User: What surface does this nanobody cover on its target, a DUF2384 domain-containing protein from Agrococcus?

Target: MPQETAGSSQHVDPAPLSSAIGEFWPLAQTAVRLESSETELLKLVASGSVLSVVTADEQLLFPAFQFDERRVLPDLVPVLETLMPASDGWQVTQWLMTPSRQLGGRTPLETSRKGDAKFLRRLSSLAKDQAKTWARTTESR

Starting nanobody: QVQLQESGGGLVQPGGSLRLSCAASGTTYRIRYGGWYRQAPGKERELVASIFGDDTTVYAESVEGRFTISRDNVKNTLYLQMNSLKPEDTAMYYCRDLGSGSWGQGTQVTVSS

Co-folded model of the target and the binder:
Amino acid sequence: MPQETAGSSQHVDPAPLSSAIGEFWPLAQTAVRLESSETELLKLVASGSVLSVVTADEQLLFPAFQFDERRVLPDLVPVLETLMPASDGWQVTQWLMTPSRQLGGRTPLETSRKGDAKFLRRLSSLAKDQAKTWARTTESR
Amino acid sequence: QVQLQESGGGLVQPGGSLRLSCAASGTTYRIRYGGWYRQAPGKERELVASIFGDDTTVYAESVEGRFTISRDNVKNTLYLQMNSLKPEDTAMYYCRDLGSGSWGQGTQVTVSS
């Protein structure tokens, strides 16, 4: 069962999540908006410092919600660097959009935008725990 | 699920060369977005090189000019050609399929005089 053993994922209906998530930008558009080259943006993809997804038709897309002006949300970057090595972009996106009691009922994404230091520390801890769970599933196979 | 298997690691003297391979099992899957990463003892895993769907490549500064990533779409295999090896290149090398997020098990490269 491909996705059920990878942490919080279940059989997710992408259409409702896509409506709530907003736009996804292609590589060239994203690079322009960040005032970056495509090569520099691809380095961020490879290092896990930006959230990217690969669609069924093999397109590399970037969820717009992660950006504030011309940068990735600063408090989101460490979360991405923790999670992306352990999973794929769709699972990370779903995780970022899922409310958590430990975050006061907010999502990790909301917390990365407006969280105070206490909630940002909790967010970091939750991300580390999730990455361990996802990595255990990957390595044990 | 994509399963990846690295090979080609070994012990080599400084200045030597090695070629790493990463084969994907499950025959219908194709690596479109791939990368090589390495982890030395006591250090974090770091990017070495990545190749993307349009064959654009990116390299860590420490290996640029010495290492070359490539892909054989017929064999569904990623390669890392490592030339002019230095002791600081000693690490466990992992391949990754960025689309699925899957990692290989790793192959050890040791550069020792």
């Amino acid at each position: 069962m491909p996705q059920e053993t990878a942490g919080s994922s279940q059989h997710v209906d992408p259409a409702p999540l896509s409506s709530a998530i907003g736009e996804f930008w292609p590589l060239a558009q994203t690079a322009v908006r960040l005032e970056s080259s495509e090569t520099e943006l691809l380095k961020l993809v490879a290092s896990g410092s930006v959230l990217s997804v690969v669609t069924a038709d093999e397109q590399l897309l970037f969820p717009a919600f992660q950006f504030d002006e011309r940068r990735v949300l600063p408090d989101l970057v460490p979360v991405l660097e923790t999670l992306m090595p352990a999973s794929d972009g769709w699972q990370v996106t779903q995780w970022l959009m899922t409310p958590s009691r430990q975050l006061g009922g907010r999502t990790p994404l909301e917390t990365s935008r407006k969280g105070d230091a206490k909630f940002l520390r909790r967010l970091s801890s939750l991300a580390k725990d999730q990455a361990k769970t996802w990595a255990r599933t990957t390595e044990s196979r | 699920q994509v399963q990846l298997q690295e090979s080609g690691g070994g012990l080599v003297q400084p200045g030597g060369s090695l070629r790493l391979s990463c084969a994907a099992s499950g025959t219908t899957y194709r690596i479109r977005y791939g990368g090589w990463y390495r982890q030395a003892p006591g250090k974090e895993r770091e990017l070495v090189a990545s190749i993307f769907g349009d064959d654009t490549t990116v390299y860590a500064e420490s290996v640029e000019g010495r290492f070359t990533i490539s892909r054989d779409n017929v064999k569904n295999t990623l390669y890392l050609q490592m030339n002019s090896l230095k002791p600081e290149d000693t690490a466990m090398y992992y391949c990754r399929d960025l689309g699925s997020g899957s990692w290989g098990q790793g192959t050890q490269v040791t550069v020792s005089s």

Model: It covers a helical patch around target L42, V45 and A46, strands carrying V54, E58 and L60, and the stretch from M84 to S87. All structures and binding outcomes here are computed predictions, not measurements. Numbering is sequential along each chain, with no antibody scheme.

User: What happens in the first trial, with binder mutations F52I and R96H?

Model: F52, in CDR2, packs against target L42 and V45. R96, in CDR3, rests on target P85 and hydrogen-bonds to the backbone of M84, P85 and S87. Predicted affinity decreases sharply. I52 keeps only L42, H96 makes no lasting contact, and the pose shifts, with binder L98 meeting target V54. Both replacements probably lack reach, though their effects cannot be separated.

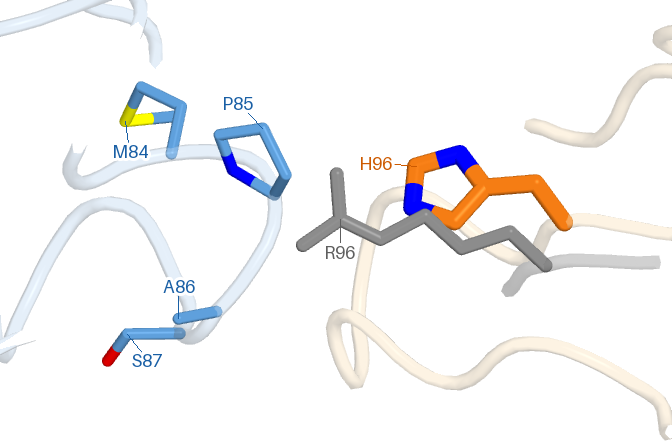
R96H near target M84, P85, A86 and S87, with the old side chain gray, the new one orange and target residues blue. Here and below, any dashes link polar atoms that lie close in one sampled model; the text counts only contacts that most of the models share.

User: What about L98Y?

Model: Binder L98, in CDR3, has no consistent target contact. With tyrosine, predicted affinity falls steeply, and the placement of the nanobody becomes uncertain. The contacts do not explain why.

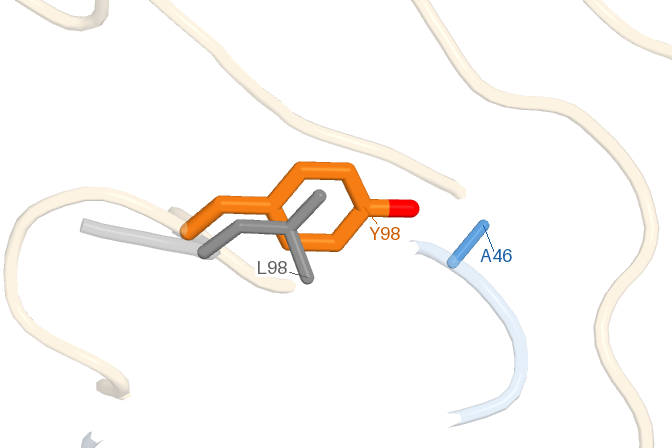
L98Y near target A46, with the variant laid onto the earlier pose.

User: And R96P?

Model: This replaces the arginine bonded to the backbone of target M84, P85 and S87. The result is a large decrease in predicted affinity, with no reliable binding pose. Proline cannot donate those hydrogen bonds and may also distort CDR3.

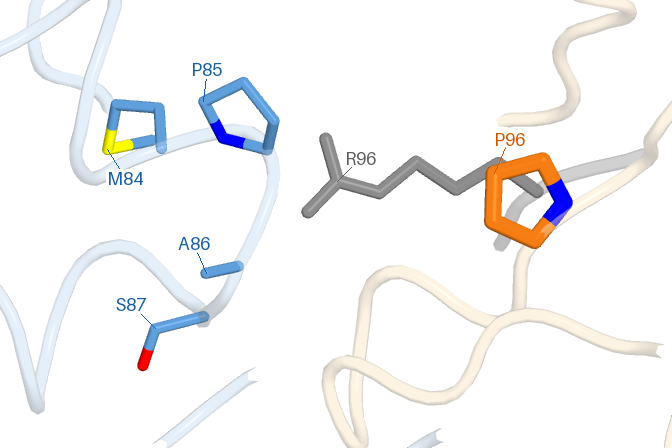
R96P near target M84 to S87, with the variant overlaid on the earlier pose.

User: How does S50T fare together with F52I?

Model: In CDR2, S50 only grazes target A46, while F52 covers L42 and V45. Predicted affinity decreases. T50 now packs against A46, but I52 again loses V45 and the pose moves. Threonine's extra methyl may not make up for the missing ring, although neither mutation is tested alone.

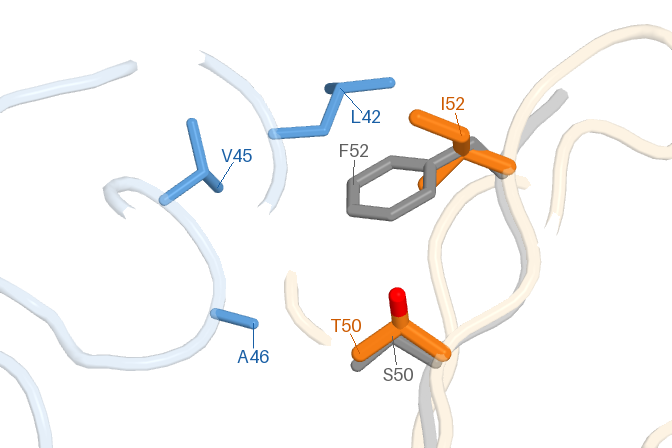
S50T and F52I beside target L42, V45 and A46.

User: What do R32K and T56I do?

Model: R32, in CDR1, lies against target E58 and forms a salt bridge with it. T56, in CDR2, touches target L42. Predicted affinity increases, and this variant becomes the current lead, carrying both mutations forward. K32 still packs against E58, without the salt bridge, and I56 stays on L42. Isoleucine plausibly suits that hydrophobic neighbor better than polar threonine, but either mutation could be responsible.

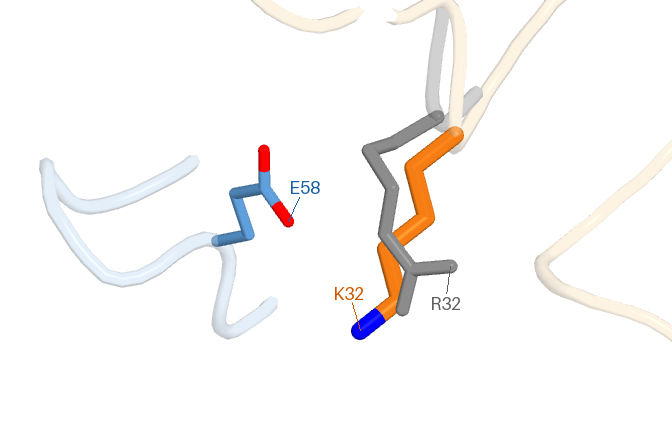
R32K beside target E58.

User: What if the current lead takes F52Y and G101R?

Model: F52 sits on target L42 and V45, and G101, in CDR3, just brushes S87 and D88. Predicted affinity drops a long way. Y52 adds target A46 to its contacts, while R101 packs against D88 and W90 and forms a salt bridge with D88. However, the pose shifts, and hydrogen bonds from binder Y33, Y37 and R96 to the backbone of target E58, A46 and M84, respectively, disappear. Binder D97 also approaches the like-charged E58. The new contacts seem to cost more than they bring.

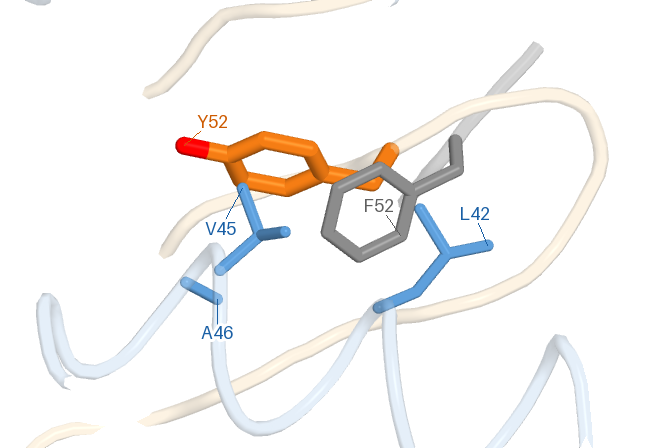
F52Y against target L42, V45 and A46.

User: How about F52W with R96Y?

Model: These replace the ring on target L42 and V45 and the arginine holding the M84 to S87 backbone. There is a steep decrease in predicted affinity. W52 keeps both contacts and reaches target L60, and binder L98 meets V54, but Y96 hardly touches M84 and S87. The lost hydrogen bonds are the likelier cause, so tryptophan's own effect remains open.

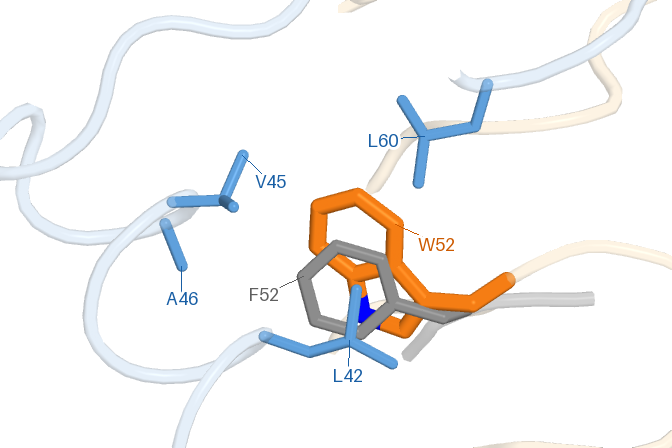
F52W among target L42, V45, A46 and L60.

User: What comes of R30F and Y33K in CDR1?

Model: In the current lead, R30 forms a salt bridge with target E58, while Y33 packs against V54 and L60 and hydrogen-bonds to the E58 backbone. The pair lowers predicted affinity greatly. F30 only skims E58, and K33 keeps the hydrogen bond but loses the packing. Lysine is probably a poor substitute for a flat ring on these hydrophobic residues, and the missing salt bridge may contribute.

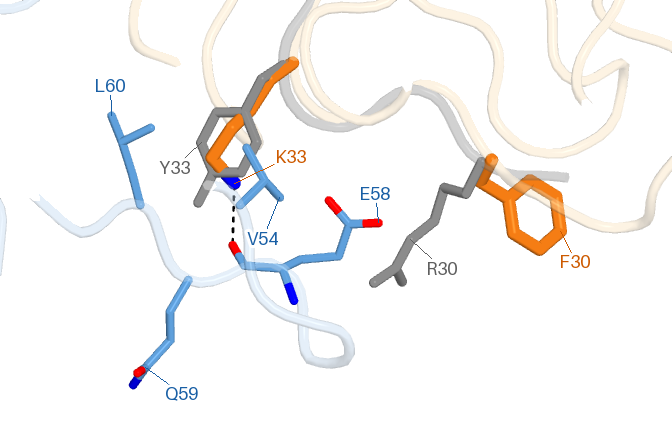
Y33K and R30F near target V54, E58, Q59 and L60.

User: And G99R?

Model: G99, in CDR3, makes only glancing contact with target V54 and D88. Predicted affinity increases, so R99 joins K32 and I56 in the current lead. The arginine packs against V54, probably using the hydrocarbon part of its side chain to cover surface that glycine leaves open. It shows no salt bridge.

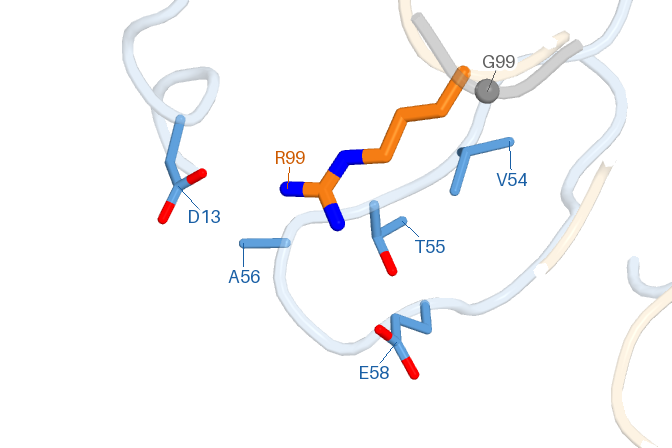
G99R near target D13, V54, T55, A56 and E58.

User: What does R30I do?

Model: By now, binder R30 scarcely touches target E58. Predicted affinity is essentially unchanged, and the current lead keeps R30. I30 is just as peripheral, while binder K32 gains a salt bridge with E58. Position 30 seems to contribute little in this design, or K32 compensates.

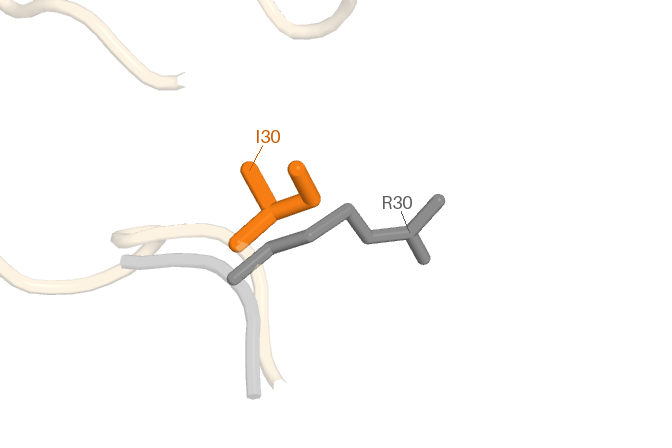
R30I, with no target residue close enough to be drawn.

User: What about Y33Q combined with G101R?

Model: Y33 packs against target V54, E58 and L60 and bonds to the E58 backbone, whereas G101 lightly touches P85, S87 and D88. Predicted affinity decreases heavily. Q33 barely reaches the tyrosine's partners, and binder Y37 loses its packing on target A46. R101 lies against S87 and D88 and hydrogen-bonds to Q91. Losing the ring is a plausible cause, though R101 may share the blame.

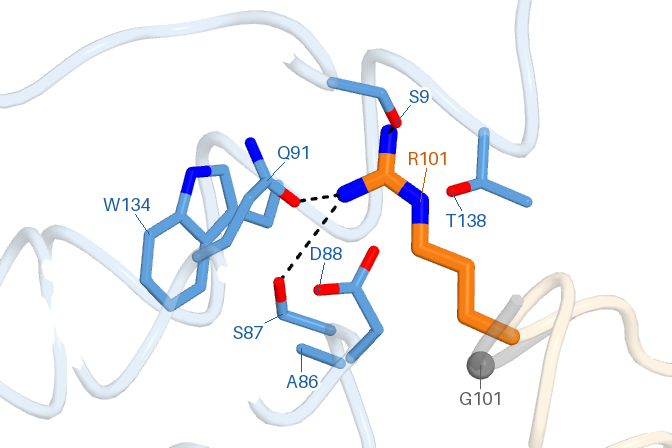
G101R near target S9, A86, S87, D88, Q91, W134 and T138.

User: How does R99W turn out?

Model: Binder R99 rests on target V54. Swapping it brings a large decrease in predicted affinity. W99 also packs against V54, but binder Y33 loses its packing on target E58. Since arginine beats both glycine and tryptophan, the site may reward reach with flexibility, while a rigid double ring disturbs its neighbors.

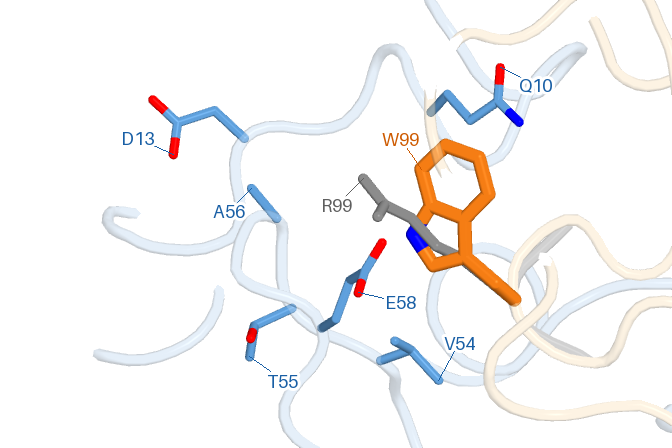
R99W near target Q10, D13, V54, T55, A56 and E58.

User: And R96V?

Model: R96 still packs against target P85 and bonds to the backbone of M84, P85 and S87. Predicted affinity falls far below that of the current lead. V96 has no stable target contact, the pose shifts, and binder Y33 stops packing against E58. This single mutation suggests that arginine anchors the interface: histidine, proline, tyrosine and valine all lack its long reach and multiple hydrogen-bond donors.

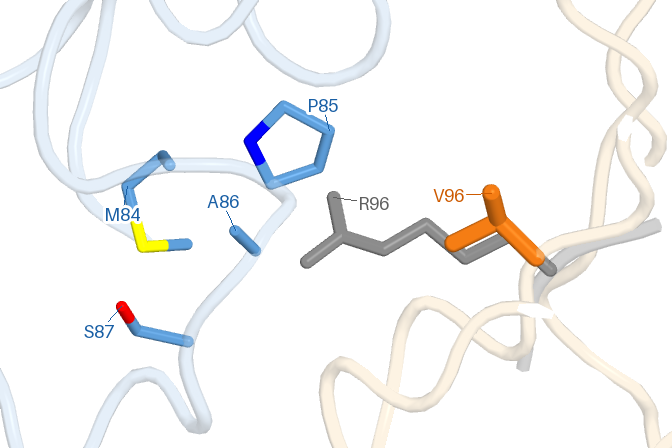
R96V beside target M84, P85, A86 and S87.

User: What happens with Y33E?

Model: Y33 spans target V54, E58 and L60 and bonds to the E58 backbone. Here predicted affinity decreases sharply, and no dependable pose emerges. Glutamate would put a negative charge beside E58 and two hydrophobic residues. Together with the lysine and glutamine variants, this suggests that the aromatic ring matters.

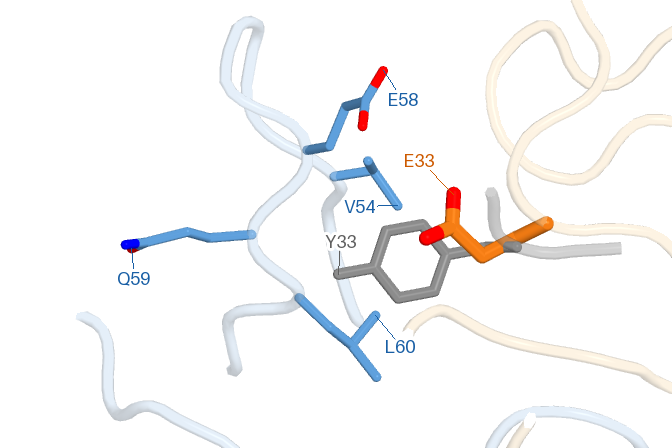
Y33E near target V54, E58, Q59 and L60.

User: What about Y29D with G101R?

Model: Y29, in CDR1, grazes target E58, and G101 grazes P85, S87 and D88. Predicted affinity suffers a large decrease. D29 sits close to E58, where like charges probably repel, even though binder K32 gains a salt bridge there. R101 packs only against S87. Every variant containing G101R fares much worse, but each has another mutation, so its own effect is unresolved.

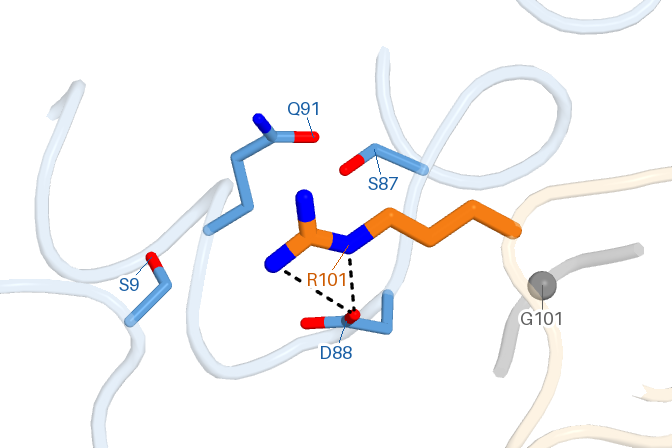
G101R near target S9, S87, D88 and Q91.

User: Which design is best overall?

Model: The current lead, with R32K, T56I and G99R. Its predicted affinity is far higher than the starting nanobody's, and its interface is modelled with confidence.

Final nanobody: QVQLQESGGGLVQPGGSLRLSCAASGTTYRIKYGGWYRQAPGKERELVASIFGDDITVYAESVEGRFTISRDNVKNTLYLQMNSLKPEDTAMYYCRDLRSGSWGQGTQVTVSS

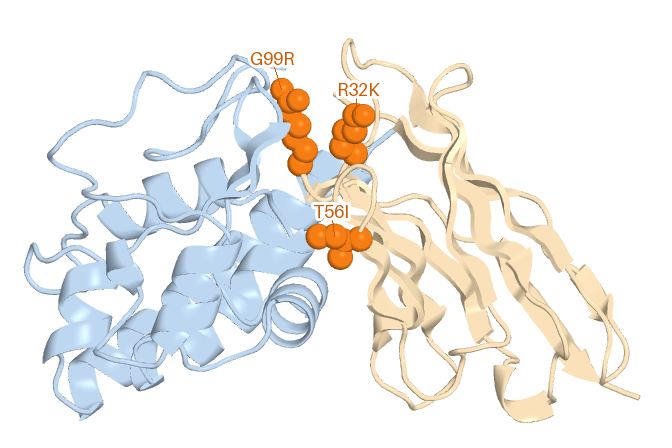
The whole final complex, with the target pale blue, the binder pale orange and side chains that differ from the start as orange spheres.

User: So what does this target want from a binder?

Model: The predictions favor two anchors: arginine at binder position 96, hydrogen-bonding to the backbone of target M84, P85 and S87, and tyrosine at 33, covering V54 and L60 while bonding to the E58 backbone. A long, flexible arginine at 99 adds packing on V54.

On the helical patch, they favor hydrophobic cover, with binder F52 over target L42 and V45 and I56 on L42. I56 arrives together with K32, which lies against target E58, so the two share the credit. Framework residues complete the interface: binder Y37 and L47 on target A46, V58 on K43, and Y37 and W103 bonding to the backbone of A46 and P85, respectively.

The predictions argue against replacing either anchor, placing acidic side chains near target E58, or introducing bulky rings at binder 98 and 99. Mutations at 52 and 101 also fare poorly, though only pairs are tested. Added contacts appear to help most when the existing packing and backbone hydrogen bonds survive.